# Mutating a minibinder against Leptonema ribonuclease H

The starting design was a helical minibinder of 65 residues that lay against ribonuclease H from Leptonema through its first and third helices. All structures and binding effects described here were computed, and none was measured in an experiment.

Target sequence: MEFYLFCDGASRGNPGPAACAAIIYKNSPDSDALLRLGKVLGTATNNVAEYQGLILGLEGLLDHLAKDGVAPASVSLHIRMDSELIIRQLTGQYKVKHEAMKPLFARAKGMLSQFAAVRPEHVRREFNKEADQLANRHLDGLA

Starting binder: DEEEEAWDRIFERMMAFLDELEERGFSKAEILARLKQFVREEGKIYPQLRERLEKIMYEMLDDLF

Structure prediction before any mutation:
């Protein structure tokens, strides 16, 4: 059983007013979205907002699986982000240096450890537009 | 593919360059100026990577400071 999690964060200023979003697809990213999640974050950097989008998506997916009686250990999860840094931190190719991001990284890794397989992948901005737009709609108060 | 291989080598060079600047004790402003020059020079060679280079530059700075 496969799921695709696209996530992003938006910040107006760095740090500044921020929001995050996650969009979850079952089986194929070309299908209709299973979940569309977003929230306002208050003041955050771009990196923090993007991690919060990942966390929002992981929490939302785990909650959905629990409600459906699906064990996360039966799930292969694809993570898609336009953050090269975060993807490389998740794959162990870049060290998390900033103290503010260390607890977010630890929380994400804890949730990811529940899945049978996790495949983090960087995608270019044009392939993450829906998550970006959803985050910006929340930041603008239109979602 | 060839673009992703080039990107990986550029990323490795950026990471090494940033590590050197950190070891020398440069300020955030000094590191930003030097990373901007790195991004300009690579962007001349790989115009299709300019936005990606700029984004990773600011991500690295935010994770550093």
């Amino acid at each position: 059983m496969e799921f695709y999690l696209f996530c992003d964060g938006a910040s107006r200023g760095n740090p500044g007013p921020a929001a995050c979003a996650a969009i979850i697809y079952k089986n194929s990213p070309d299908s209709d979205a299973l979940l569309r999640l977003g929230k306002v974050l208050g003041t955050a950097t771009n990196n923090v907002a993007e991690y919060q989008g990942l966390i929002l998506g992981l929490e939302g997916l785990l909650d959905h699986l629990a409600k459906d009686g699906v064990a996360p250990a039966s799930v292969s999860l694809h993570i898609r982000m336009d953050s090269e840094l975060i993807i490389r931190q998740l794959t162990g190719q870049y060290k998390v240096k900033h103290e503010a991001m260390k607890p977010l990284f630890a929380r994400a890794k804890g949730m990811l450890s529940q899945f049978a397989a996790v495949r983090p992948e960087h995608v270019r901005r044009e392939f993450n537009k829906e998550a970006d737009q959803l985050a910006n709609r929340h930041l603008d108060g239109l979602a | 593919d060839e673009e992703e291989e080039a990107w990986d080598r550029i990323f490795e060079r950026m990471m090494a360059f940033l590590d050197e600047l950190e070891e020398r004790g440069f300020s955030k402003a000094e590191i930003l100026a030097r990373l901007k020059q790195f991004v300009r020079e690579e962007g001349k060679i790989y115009p299709q990577l300019r936005e990606r280079l700029e984004k990773i530059m600011y991500e690295m700075l935010d994770d550093l400071f």

On binder helix 1, Trp7, Phe11 and Met15 covered a patch formed by target Glu84, Arg88 and Tyr94. Salt bridges flanked it, from binder Asp8 to target Arg88 and from binder Asp19 and Glu22 to target Lys97. On helix 3, binder Arg52 and Lys55 met the target's acidic Glu84, Glu50 and Asp82, while binder Ile56 and Met60 supplied nonpolar contact. Binder Glu59, Asp62, Asp63 and the terminal Phe65 made hydrogen bonds, mostly to target loops.

Round 1. W7N, in helix 1, was predicted to be neutral, and Trp7 stayed. Asparagine kept the hydrogen bond to target Glu84 but lost the ring's packing against it, suggesting that this packing contributed little.

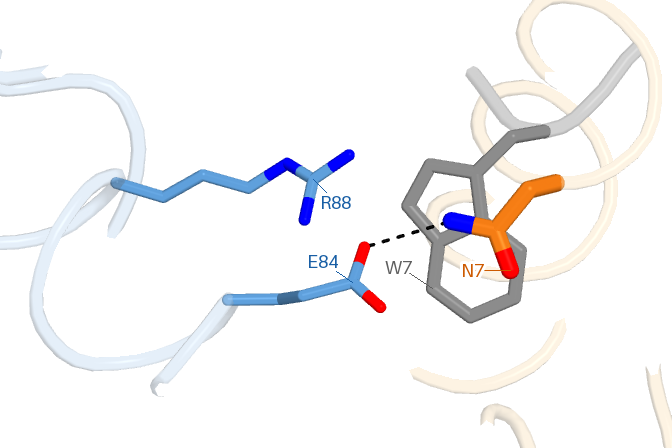
W7N beside target Glu84 and Arg88, with the old side chain in gray, the new one in orange and target residues in blue. Each close-up shows one of several predicted models, with close polar atoms joined by dashes; the text counts only contacts that most of the models share.

Round 2. R52I, in helix 3, ranked far worse than the running best. Arginine had formed a salt bridge with target Glu84, whereas isoleucine only grazed target His122. The position probably needed a long, positive side chain to reach that carboxylate.

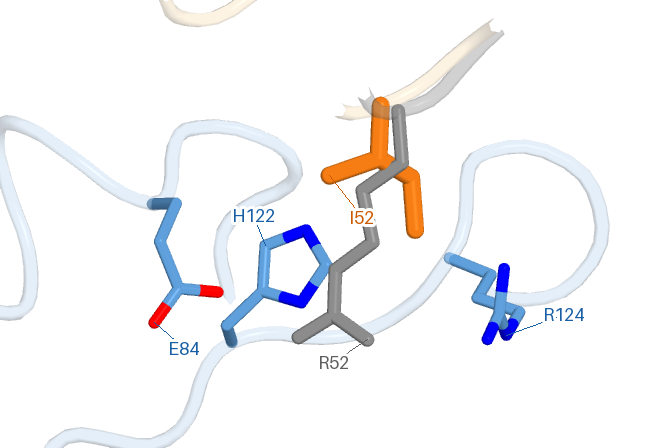
R52I with target Glu84, His122 and Arg124.

Round 3. F11Y in helix 1 and F65E at the C terminus together gave a large predicted loss. Tyr11 still leaned on target Arg88 but lost Glu84 and Tyr94, perhaps because its added hydroxyl fitted poorly. Glu65 touched target His98 without the earlier backbone hydrogen bond. Either mutation could have been responsible.

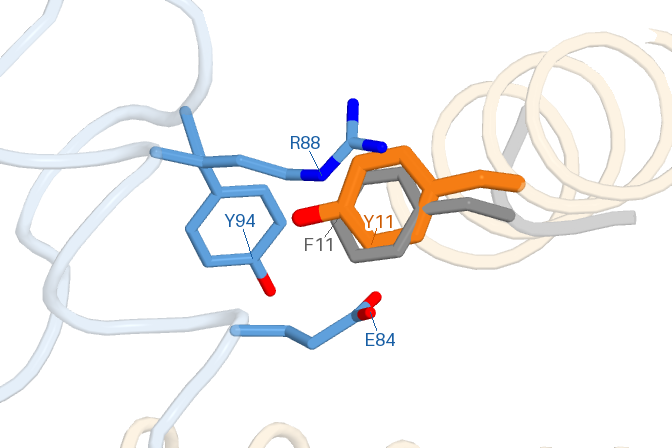
F11Y with target Glu84, Arg88 and Tyr94.

Round 4. With W7Y in helix 1 and D63N in helix 3, computed binding went down. Tyr7 rested against target Glu84 without a hydrogen bond. The Asn63 side chain bonded to the backbone of target Lys95 and Lys97, where aspartate had held Lys97 and His98. This round alone could not separate the two effects.

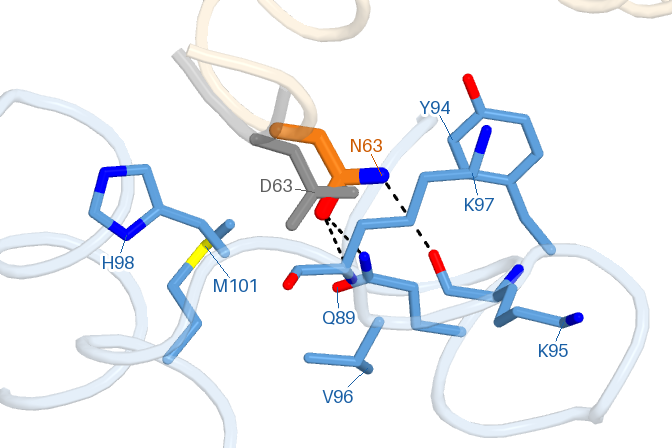
D63N with target Gln89, Lys95, Lys97 and His98.

Round 5. E59L, in helix 3, was predicted to be deleterious. Leucine removed a negative charge near target Glu50, but gave up hydrogen bonds to target Ser83 and the Leu85 backbone. Those bonds apparently outweighed any repulsion between the two acids.

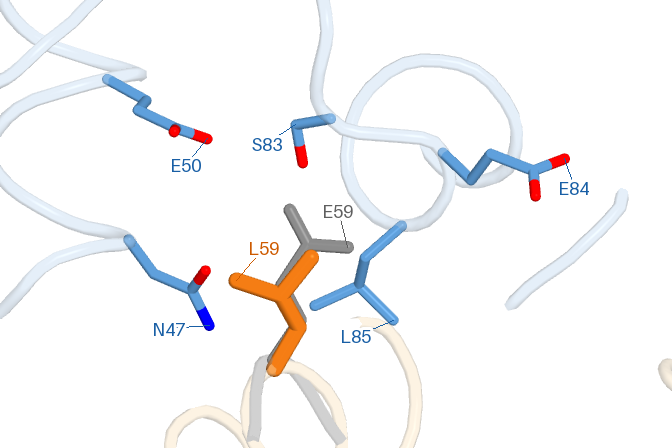
E59L with target Asn47, Glu50, Ser83 and Leu85.

Round 6. The predicted effect of M60K, in helix 3, was strongly negative. Methionine's packing against target Tyr94 became a hydrogen bond, and binder Asp63 lost some of its hold on target Lys97 and His98. A charged amine is costly to withdraw from water, and the new bond probably did not repay that cost.

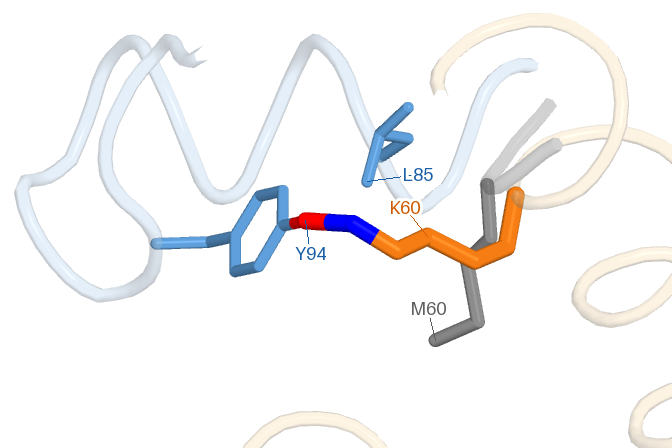
M60K with target Leu85 and Tyr94.

Round 7. F65Q ranked better and became the running best. The terminal phenylalanine had bonded to target His98 through its own backbone. Glutamine instead hydrogen-bonded to the backbone of target Lys97 and lay against His98 and Glu99. A flexible, neutral amide may have suited this polar loop better than an aromatic ring.

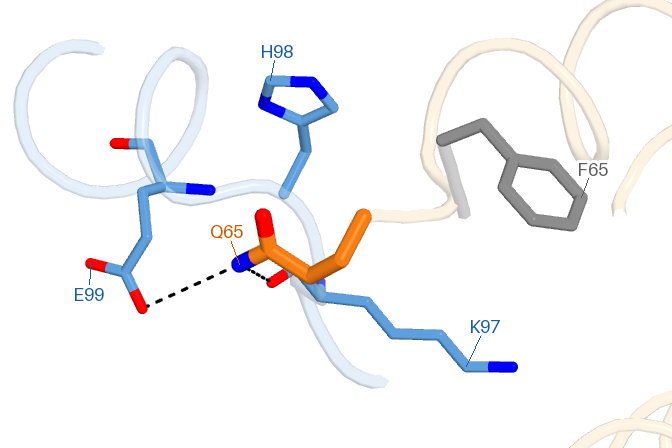
F65Q with target Lys97, His98 and Glu99.

Round 8. D62E, in helix 3, brought a predicted gain and was carried forward with F65Q. Aspartate had bonded to target Asn14. Glutamate, one methylene longer, bonded to target Thr45 and the Asn47 backbone and also touched Met101. Since the charge was unchanged, reach was the likely benefit. Elsewhere, binder Glu51 gained a salt bridge to target Arg125.

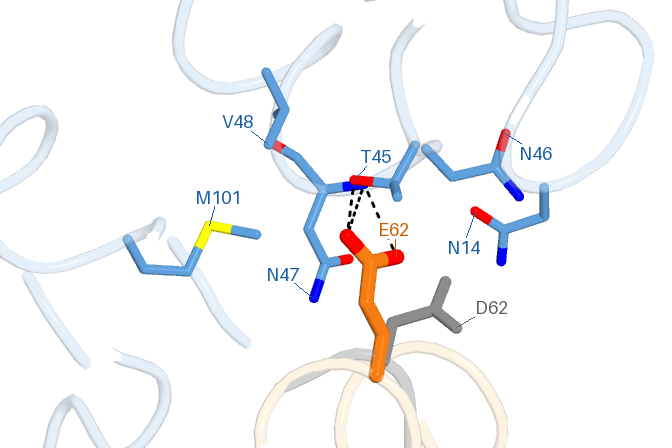
D62E with target Asn14, Thr45, Asn47 and Met101.

Round 9. D63N on its own ranked worse than the running best. Asparagine added contacts with target Gln89, Lys95 and Met101, but lost the side-chain hydrogen bond to the His98 backbone. A carboxylate accepts strong hydrogen bonds from backbone NH groups, so the quality of that grip plausibly mattered more than the added contacts.

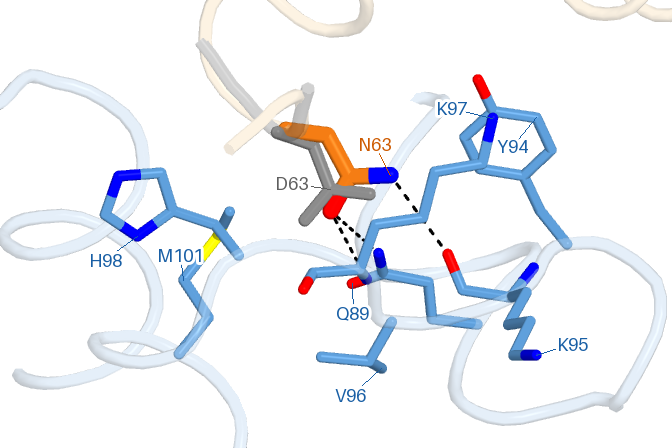
D63N with target Gln89, Lys95, Lys97, His98 and Met101.

Round 10. F11L and R52E together lowered computed binding. Leu11 no longer reached target Tyr94. Glu52 kept a hydrogen bond to target His122, but the charge reversal removed the salt bridge to Glu84, and binder Lys55 also lost its bridge to target Glu50. The cost could not be assigned to either mutation alone.

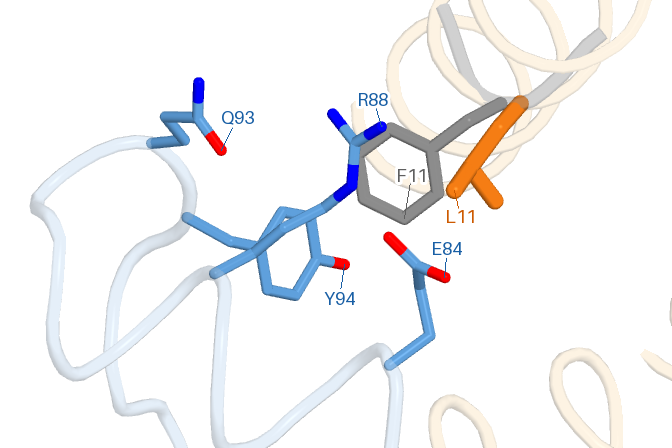
F11L with target Glu84, Arg88 and Tyr94.

Round 11. F11T produced a large predicted loss. Phenylalanine had spanned target Glu84, Arg88 and Tyr94, while the small, polar threonine only brushed the last two. Helix 3 also lost contacts with target His122 and Arg125, suggesting that the ring helped seat the whole binder.

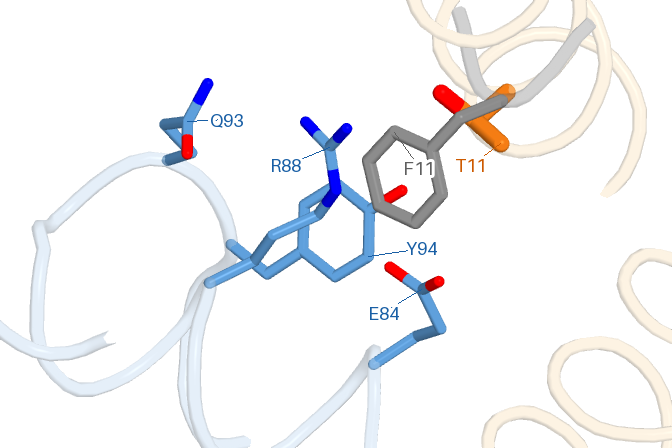
F11T with target Glu84, Arg88 and Tyr94.

Round 12. With L49Q and I56L, both in helix 3, computed binding went up, and both joined the running best. Leu49 had made no lasting target contact, whereas Gln49 hydrogen-bonded to target Arg124. Leu56 lay against target Glu84 and Leu85, as isoleucine had. The gain could have come from the new bond, a better-fitting shape at position 56, or both.

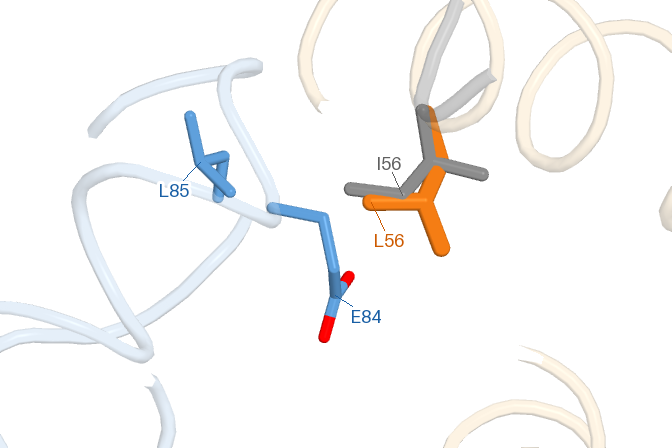
I56L with target Glu84 and Leu85.

Round 13. D8E, in helix 1, ranked about the same and was not kept. Either acid formed the salt bridge with target Arg88, whose flexible side chain could presumably accommodate both lengths.

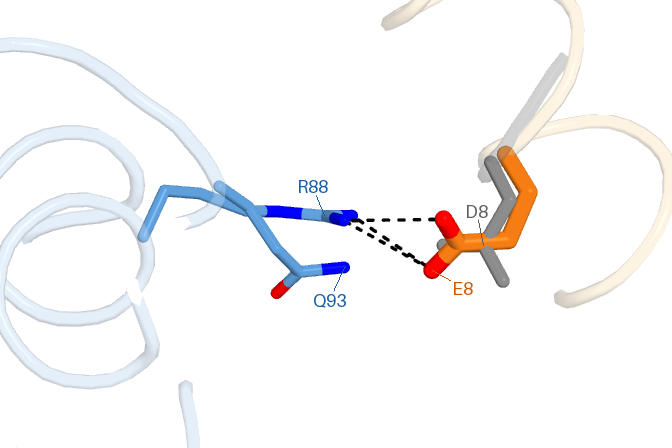
D8E with target Arg88 and Gln93.

Round 14. I45L, in helix 2, had a negative predicted effect. Neither residue made steady contact with the target, so direct contacts did not explain the result. Binder Phe11 lost touch with target Glu84 and binder Arg52 came near target Arg88, hinting at a shift in how the helices sat.

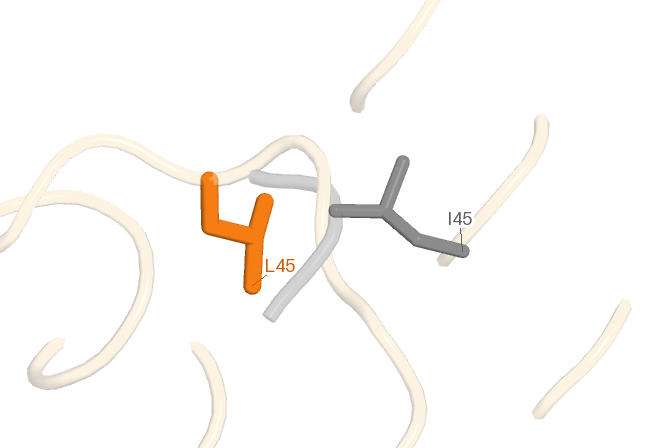
I45L, with the old binder laid onto the new pose and no target residue close enough to draw.

Round 15. E4R, in helix 1, left computed binding essentially unchanged, and Glu4 stayed. Neither side chain engaged the target consistently, which probably explained why even a charge reversal was tolerated.

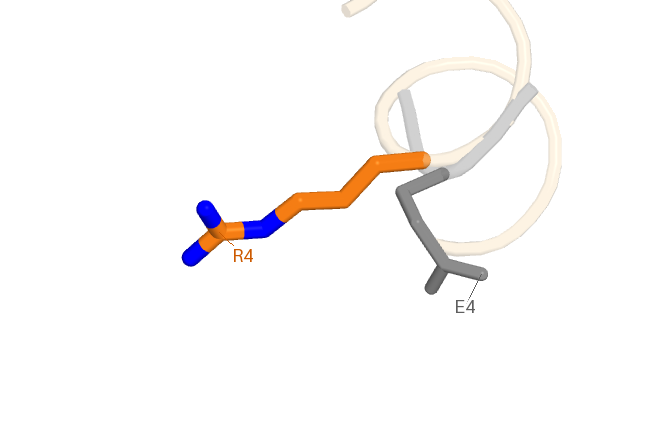
E4R, with no target residue close enough to draw.

Round 16. L18T in helix 1, combined with D63N, was predicted to be deleterious. Thr18 lost leucine's faint contact with target Tyr94 and Lys97, and Asn63 again lacked the side-chain bond to the target His98 backbone. Given round 9, D63N may have been enough to cause the loss, leaving the effect of L18T unknown.

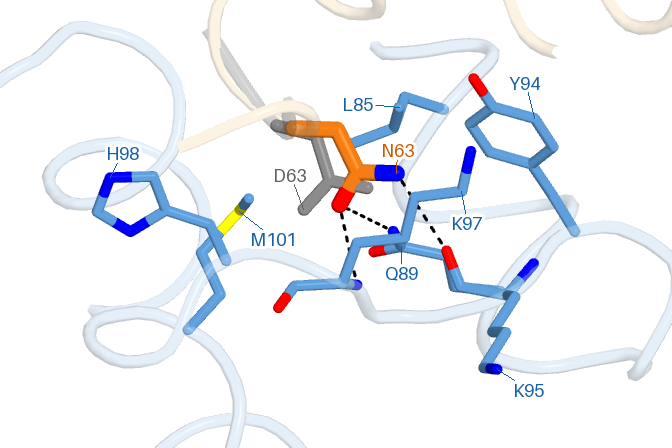
D63N with target Gln89, Tyr94, Lys95, Lys97 and His98.

Round 17. Q48F and L56A, both in helix 3, ranked far worse. Position 48 lost its backbone hydrogen bond to target Arg124, and Ala56 fell short of target Leu85. Binder Lys55 and Glu59 also lost their bonds to target Glu50 and Ser83, respectively. Alanine may have left a gap in the interface, although its effect was not isolated.

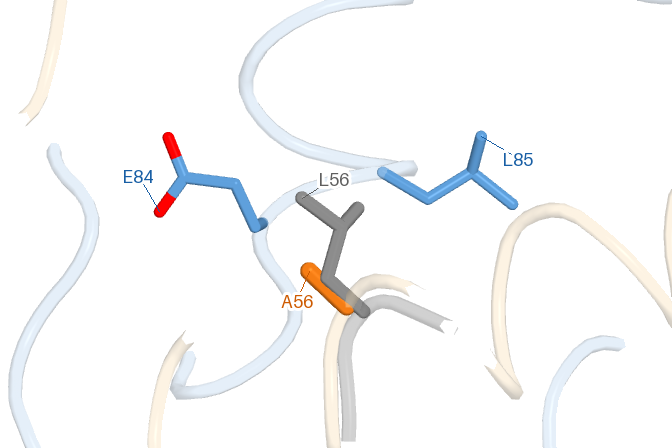
L56A with target Glu84 and Leu85.

Round 18. With E59K and D63S, computed binding fell sharply. Lys59 gained a salt bridge to target Glu50 and a hydrogen bond to Asn46, but abandoned Ser83, Glu84 and Leu85. Meanwhile, binder Lys55 lost its own bridge to target Glu50. Ser63 made only glancing contacts, with none of aspartate's hydrogen bonds. The new charge pair apparently could not offset the combined losses.

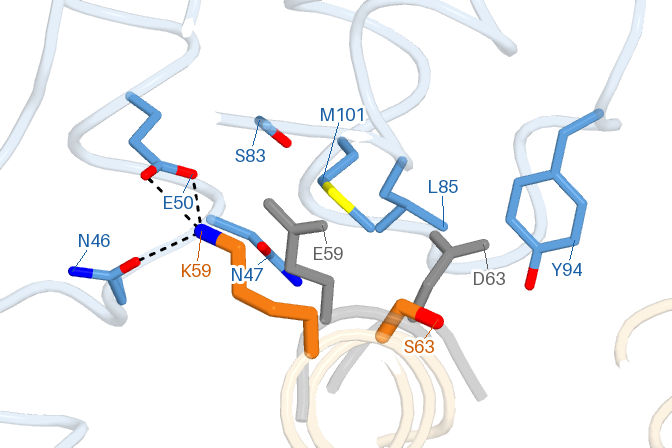
E59K and D63S with target Asn46, Glu50, Ser83, Leu85 and Tyr94.

Round 19. E62F was predicted to be neutral, so Glu62 remained. Phenylalanine gave up the hydrogen bonds to target Thr45 and Asn47 and settled against Asn14. Its packing may have compensated, consistent with reach mattering more than charge at this position.

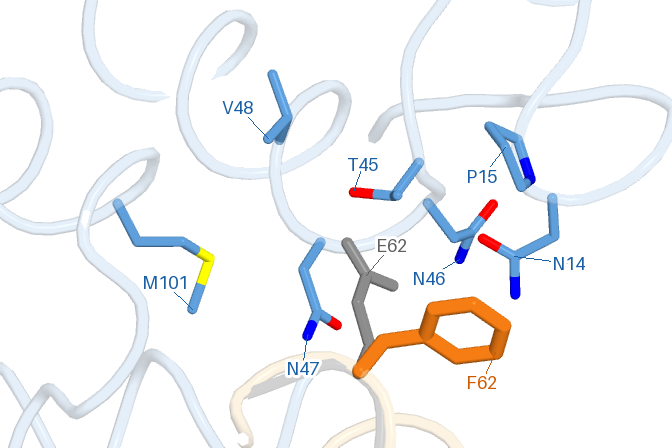
E62F with target Asn14, Thr45 and Asn47.

The best design overall came from round 12 and carried L49Q, I56L, D62E and F65Q. It ranked far better than the start, and its interface was predicted with confidence.

Final binder: DEEEEAWDRIFERMMAFLDELEERGFSKAEILARLKQFVREEGKIYPQQRERLEKLMYEMLEDLQ

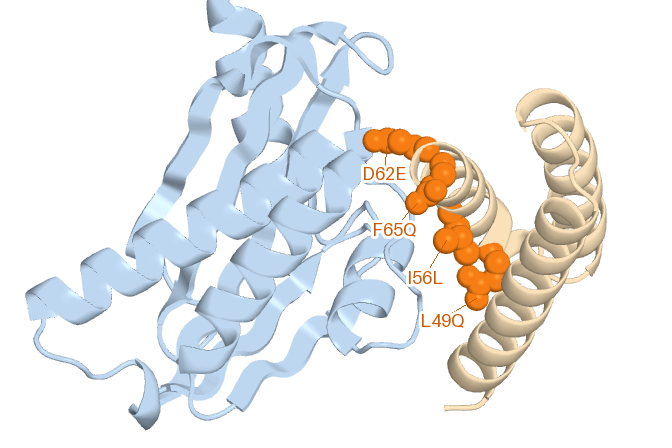
The final complex, with the target in pale blue, the binder in pale orange and side chains that differ from the start as orange spheres.

The predictions favored a binder with a nonpolar center over target Leu85, Tyr94 and the carbon stems of Glu84 and Arg88. On the binder, that meant phenylalanine at 11, methionine at 60 and a bulky aliphatic residue such as leucine at 56. Around this center they favored arginine at 52 to pair with target Glu84, glutamate at 59 to bond with target Ser83 and the adjoining backbone, and aspartate at 63 to grip the backbone of target Lys97 and His98.

At the binder's rim, the predictions preferred glutamine at 65 and a side chain longer than aspartate at 62, while glutamine at 49 was tested only alongside Leu56. Positions 4, 7 and 8 tolerated the single mutations tried. The changes to avoid were shrinking Phe11, placing a charge at 60, removing the charge at 52, 59 or 63, and even swapping Ile45 for leucine away from the interface.